A minibinder against a bacterial rhodanese domain-containing protein

The starting design, an 86-residue minibinder, laid its first strand alongside a strand near the C-terminus of its target, a bacterial rhodanese domain-containing protein. All structures and effects described here were computed, and none was confirmed by experiment.

Target sequence: MATIISKDELKNEILDITLIDVRNSNEYKHSHIQGAENIPMDELQVEAQKRYNPEKKLVIYGEDDKMGQKAANKLEEEGFKHITLYKDGFQDWIDSHYPTKKVDLGNKLRE

Starting design: LEELIEEVVSEIREEVKEYNEEYPDEDERPDYGTIEYLMLYKGGYYYFRLELKNGFKTGKIYVYYVPDLEDFPDNLTLLREFEFVQ

In silico complex, binder last:
């Protein structure tokens, strides 16, 4: 059901989409794709419909393809009708030097 | 462009301020920290880099234009440099 978006397609659309990072909040705060909002996997069921209408087009990603696909399945089960998955996930994005925000403020993040 | 730079620099300063307020014990702060934003804006790529030293008391914010993303982090063009002061 979920449509797949490639890394290059996502880069070209990044300013025009609603992008959701489903990784945990510490990973998101440390670094994430430009423009992404965070809804951790274990909060999707509660938070996604609070923030978005089920008719809204959402692009999602996780750490890898398994996490991303699991999140896409959960959102479709909740009634979201236009889920797009960036399957390769965050590590592929950052390895490509694509637009990101990174915060490395030292020992507090080491915990 | 100037509006983007002002907004992002303000966001970076606020990020550090929020960190320091949450962790006010200076002895637990590292000597060095960074914030790096690589951003797409109106068809161009820009790189903002904060380098913090002295337990986050001093540092600099650099703003670069990125001519070719495939060369990143090489061949950057410096646009602005700001002093970071708490």
């Amino acid at each position: 059901m979920a449509t797949i978006i490639s890394k290059d397609e996502l880069k070209n659309e990044i300013l025009d989409i609603t992008l959701i990072d489903v990784r945990n909040s510490n990973e998101y705060k440390h670094s994430h794709i430009q423009g992404a909002e965070n809804i951790p996997m274990d909060e999707l069921q509660v938070e996604a419909q609070k923030r978005y209408n089920p008719e809204k087009k959402l692009v999602i990603y996780g750490e890898d393809d398994k996490m991303g696909q699991k999140a896409a399945n959960k959102l479709e089960e909740e009634g979201f009708k236009h889920i797009t998955l960036y399957k390769d996930g965050f590590q592929d994005w950052i390895d490509s030097h694509y637009p990101t925000k990174k915060v490395d403020l030292g020992n507090k993040l080491r915990e | 462009l100037e509006e983007l730079i002002e907004e992002v620099v303000s966001e970076i300063r606020e990020e550090v301020k929020e960190y320091n307020e949450e962790y006010p014990d200076e002895d637990e702060r590292p000597d060095y920290g960074t914030i790096e934003y690589l951003m797409l804006y109106k068809g161009g790529y820009y790189y903002f880099r904060l380098e913090l030293k002295n337990g986050f008391k001093t540092g600099k914010i650099y703003v670069y234009y990125v001519p070719d993303l495939e060369d990143f982090p090489d061949n950057l063009t410096l646009l602005r440099e700001f002093e970071f002061v708490q």

The binder's Thr34, Glu36 and Leu38 formed backbone hydrogen bonds with target Asp104, Lys102 and Thr100, respectively. At one end of this pairing, binder Leu40 rested against target Ile14 and Leu15. At the other, binder Tyr19 and Phe56 met target Leu105. This design was the initial lead.

The first variant combined E36Y, L40H and Y45I and was a far poorer predicted binder. In the lead, binder Tyr45 had supplemented the Leu40 contacts by hydrogen-bonding to target Lys11 and covering Pro99. The variant could not be placed reliably, so its contacts offered no explanation.

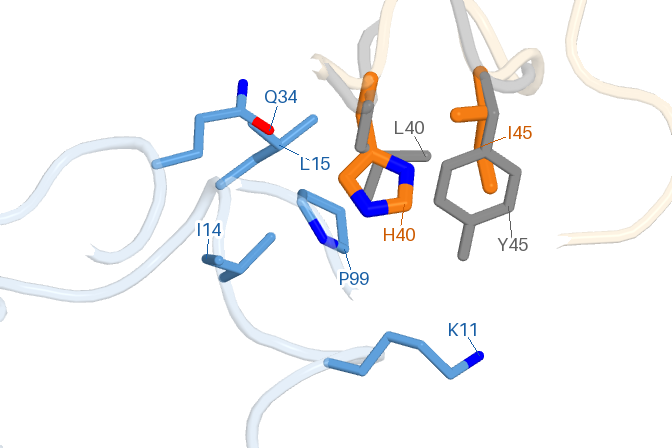
L40H and Y45I are overlaid on the earlier pose near target Lys11, Ile14, Leu15 and Pro99, with old side chains gray, new ones orange and target residues blue. These views use one predicted model apiece and draw its polar contacts as dashes; the discussion ignores those that don't recur across predictions.

With Y19A, Y45L and F56Y, the modelled interface deteriorated. Binder Tyr56 took over the hydrogen bond from Tyr19 to the target's Leu105 backbone, but binder Leu45 scarcely reached target Pro99, and binder Leu40 lost target Leu15. Thinner nonpolar packing may have been the cost.

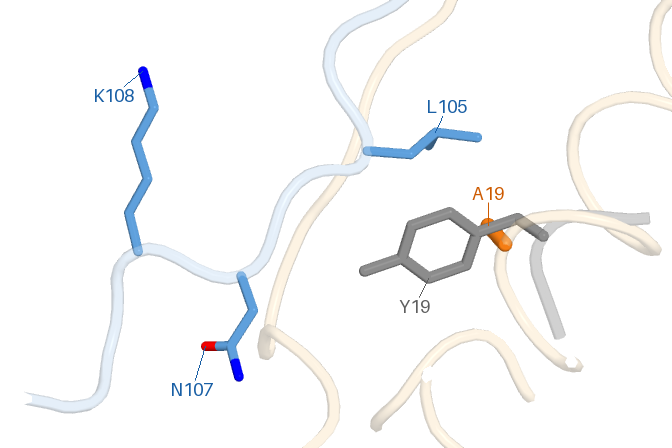
Y19A is shown beside target Leu105, Asn107 and Lys108.

P30A with Y37D brought a predicted loss. Alanine only grazed target Gly106, where proline had rested. Aspartate stayed against target Lys101 but formed no salt bridge despite its complementary charge, while that lysine switched partners from binder Glu11 to Glu15.

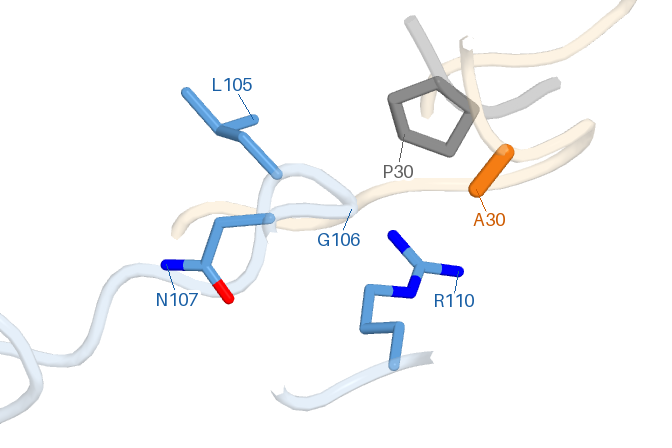
P30A is shown near target Leu105, Gly106 and Asn107.

E15I and K53E produced a better predicted binder. Binder Ile15, on the first helix, packed against target Val103, which glutamate had hardly touched, and binder Met39 gained contact with target Lys101, although Leu40 lost target Ile14. Position 53 had no lasting contact either way, so the meeting of two nonpolar side chains seemed the likelier cause. Both mutations were carried into the current lead.

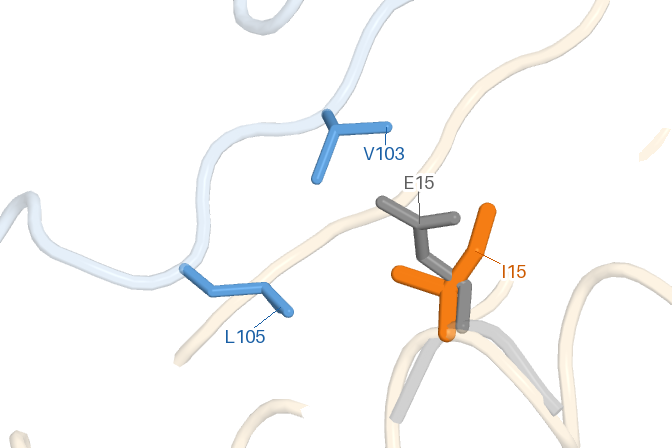
E15I is shown with target Val103 and Leu105.

Together, I15T, G55K and L69P were predicted to be harmful. Threonine still met target Val103 but offered less nonpolar surface, and proline gave up the leucine's packing against target Tyr98. Binder position 55 remained outside the interface.

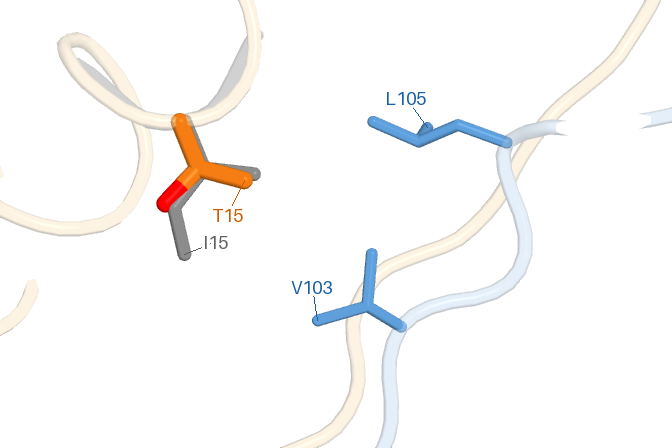
I15T is shown with target Val103 and Leu105.

A variant bearing Y37G, L52I and F72W was a poorer predicted binder. In a shifted pose, tryptophan hydrogen-bonded to the target's His97 backbone and lay against its Tyr98 and Pro99. However, binder positions 35, 37 and 39 all lost packing, perhaps because glycine removed a side chain and loosened the strand.

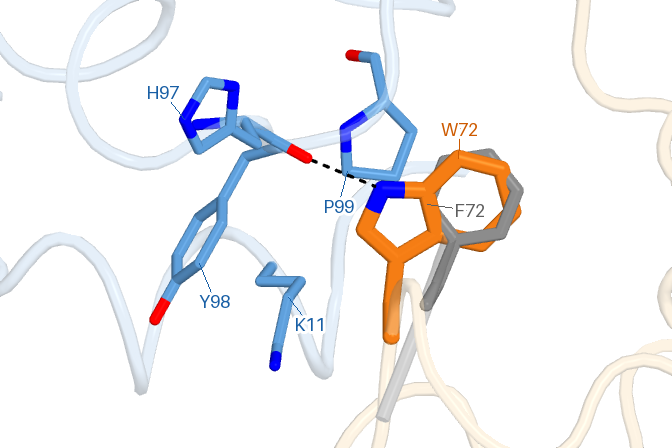
F72W is shown near target His97, Tyr98 and Pro99, with the old binder overlaid on the new pose.

The modelled interface also deteriorated with Y19V and E36S. Serine preserved the backbone pairing with target Lys102, but valine lost the tyrosine's hydrogen bond and most of its contact with target Leu105. New contacts from binder Asp31 to target residues 106 to 108 apparently did not compensate.

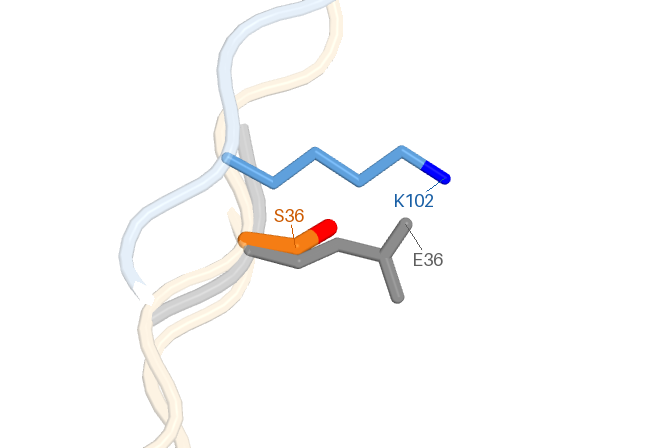
E36S is shown opposite target Lys102.

E36Q, L38I and L40K caused a large predicted loss. Lysine formed a salt bridge with target Asp16 instead of packing against Leu15. The pose shifted, and binder residue 38 lost its backbone bond to target Thr100, suggesting that the new charge pair came at the expense of strand pairing.

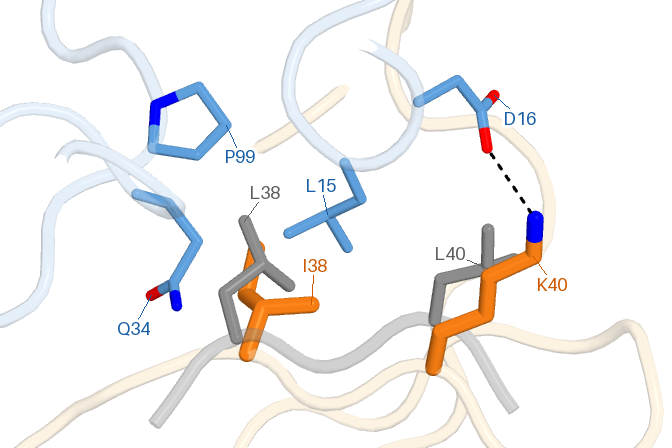
L38I and L40K are shown near target Leu15, Asp16, Gln34 and Pro99, with the old binder overlaid on the new pose.

Combining M39H with L40Y gave a much poorer predicted binder. Histidine kept the methionine's contact with target Gln34 but not with Lys101, while tyrosine reached target Ile14, Leu15 and Pro99. The ring may have fitted this patch less well than leucine, but the contacts did not explain so large an effect.

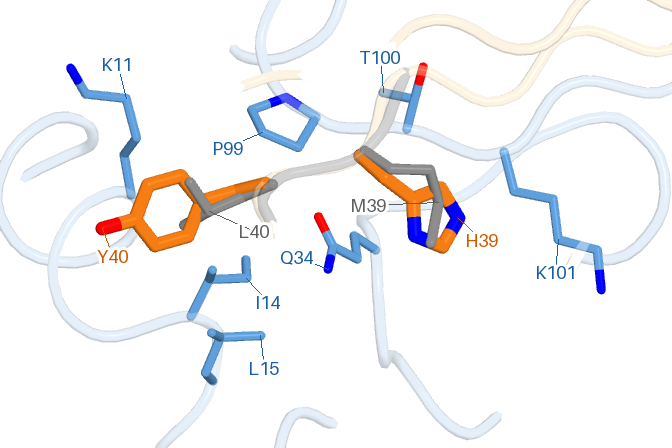
L40Y and M39H are shown among target Ile14, Leu15, Gln34, Pro99 and Lys101.

With T34S, L38I and L50M, the modelled interface improved. Isoleucine, a beta-branched residue well suited to strands, kept the contacts with target Pro99 and Thr100 and added His97, while binder Leu40 regained target Ile14. Serine maintained the backbone bond to target Asp104, and binder Met50 made no persistent contact. L38I was a plausible contributor, though never isolated. All three mutations passed into the current lead.

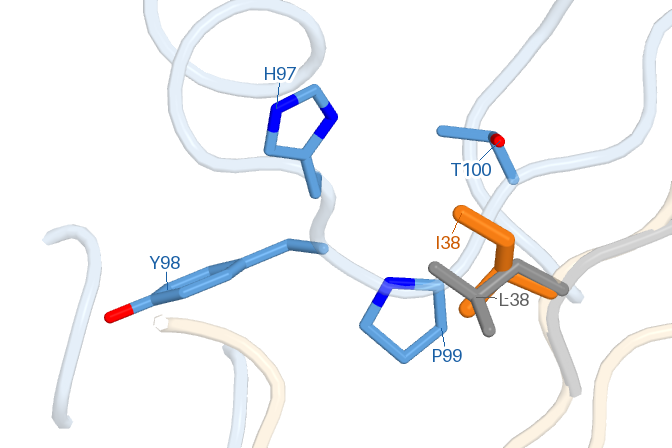
L38I is shown with target His97, Tyr98, Pro99 and Thr100.

E36H, L40R and F72Y were predicted to be very harmful in combination. Like lysine before it, arginine paired with target Asp16, the pose moved, and binder Ile38 lost its backbone bond to target Thr100. The repetition suggested that a positive charge at position 40 drew the strand out of place.

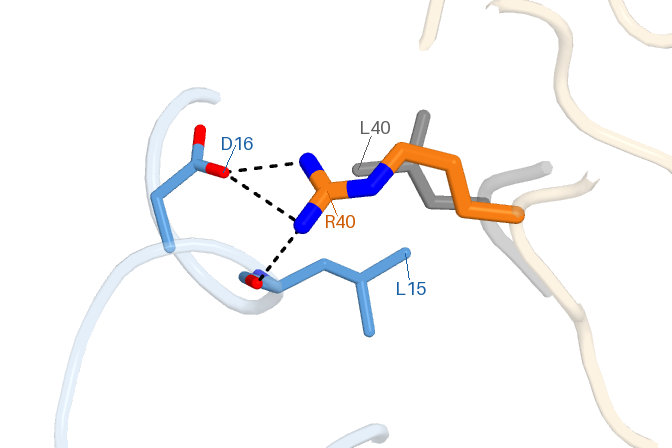
L40R is shown near target Leu15 and Asp16, with the old binder overlaid on the new pose.

P30S and D31E left predicted binding essentially unchanged. Serine made a backbone hydrogen bond with target Gly106, while binder position 31 still had no steady partner. The added loop contact brought no evident benefit, and neither mutation was kept.

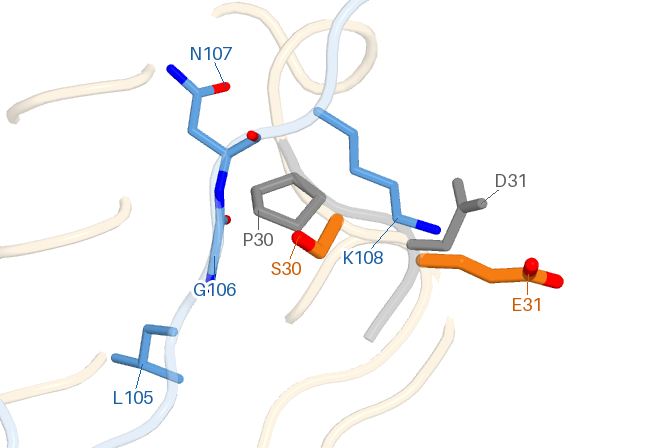
P30S and D31E are shown along target residues Leu105 to Lys108.

E36K paired with I38F led to a predicted loss. Both backbone bonds survived, and phenylalanine even added target Tyr98, so the contacts gave no clear reason. An awkwardly large ring or repulsion between the new lysine and target Lys102 could have contributed.

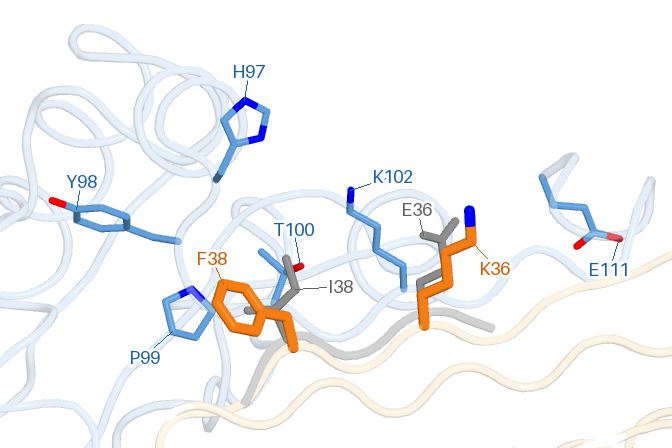
I38F and E36K are shown with target His97, Tyr98, Pro99 and Lys102.

The variant with M39H and F56W was a poorer predicted binder. Histidine again failed to keep the contact with target Lys101, which the flexible methionine perhaps reached more easily. Tryptophan still lay against target Leu105, but binder Tyr19 lost its hydrogen bond to that residue.

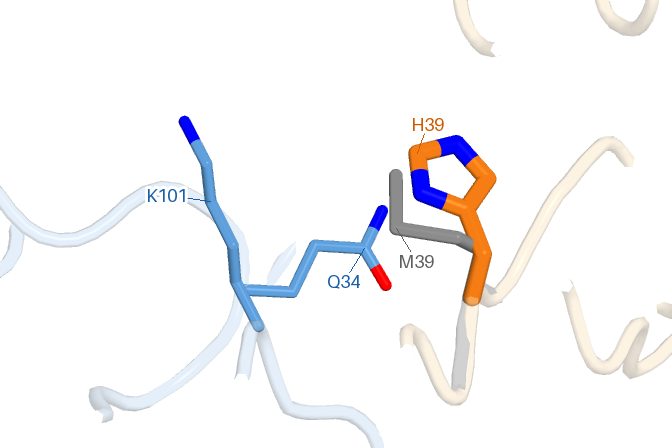
M39H is shown with target Gln34 and Lys101.

D27F, I38L and F56K together were predicted to be harmless, though they did not displace the current lead. Leucine retained target Pro99 and exchanged His97 for Tyr98. Neither binder Phe27 nor Lys56 engaged the target, suggesting that the packing of Phe56 against target Leu105 was dispensable.

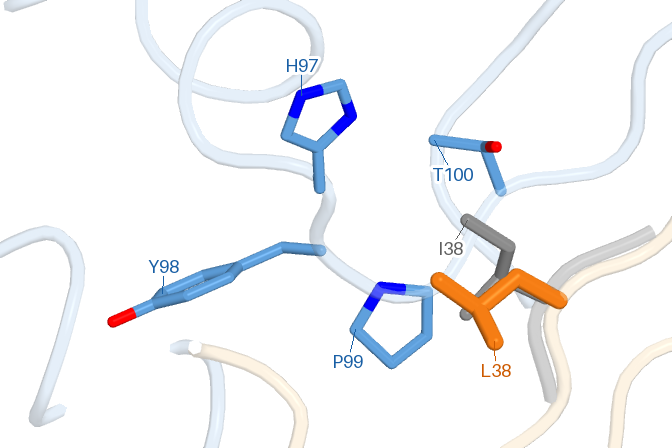
I38L is shown beside target residues His97 to Thr100.

With D31Q, I38N and F56R, the modelled interface deteriorated. Asparagine kept the backbone bond to target Thr100 but lost the packing against His97 and Pro99. Binder position 31 had no steady contact, and losing the Phe56 contact had just been tolerated, so the polar residue at 38 was the likeliest cause.

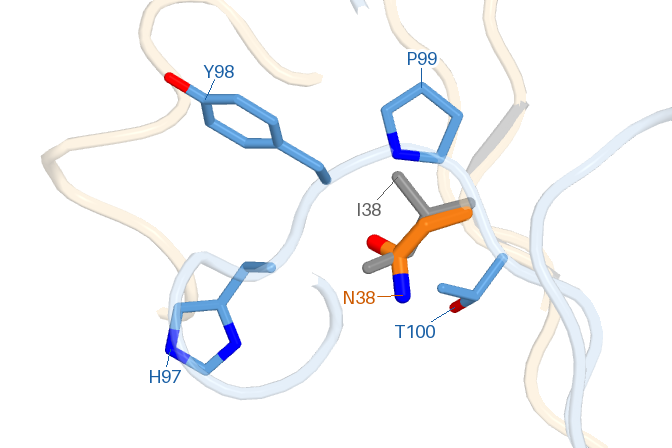
I38N is shown beside target residues His97 to Thr100.

I38E and Y41V resulted in a large predicted loss. Glutamate likewise retained only the backbone bond, and valine merely brushed target Leu15. Binder Met39 lost both its packing partners, and binder Leu40 lost target Ile14. A charge beside the nonpolar ring of target Pro99 may have unsettled this stretch.

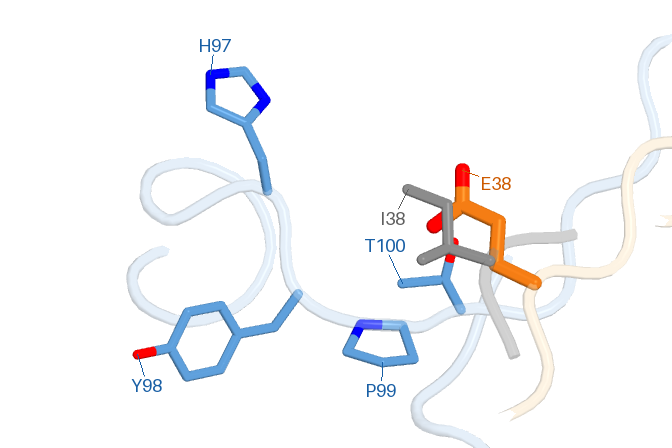
I38E is shown beside target residues His97 to Thr100.

The best design overall carried E15I, T34S, L38I, L50M and K53E. It was a better predicted binder than the starting design, and its interface was modelled with confidence.

Final design: LEELIEEVVSEIREIVKEYNEEYPDEDERPDYGSIEYIMLYKGGYYYFRMELENGFKTGKIYVYYVPDLEDFPDNLTLLREFEFVQ

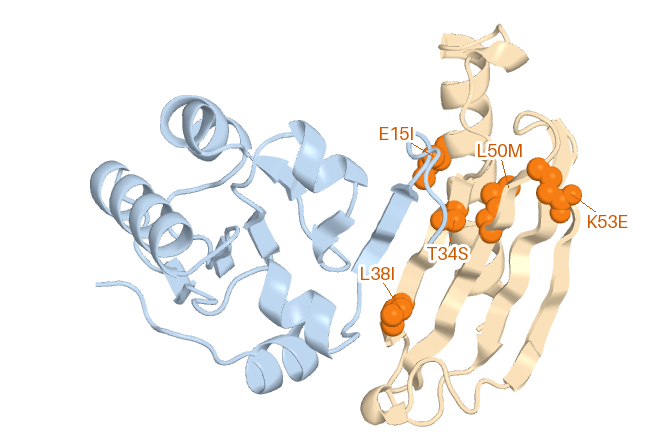
The final complex is shown with the target pale blue, the binder pale orange and side chains that differ from the start as orange spheres.

Against this target, the predictions favored a strand paired through binder positions 34, 36 and 38 with target Asp104, Lys102 and Thr100, supported by nonpolar packing. They preferred isoleucine or leucine at 38 against target Pro99, leucine at 40 against target Ile14 and Leu15, methionine at 39 against target Gln34 and Lys101, and isoleucine at 15 against target Val103. They also favored keeping the binder's tyrosines at 19, 37 and 45. Because mutations always came in groups, each preference remained an inference. The clearest things to avoid were polar or charged side chains at 38 and basic or aromatic ones at 40, even where these offered new contacts.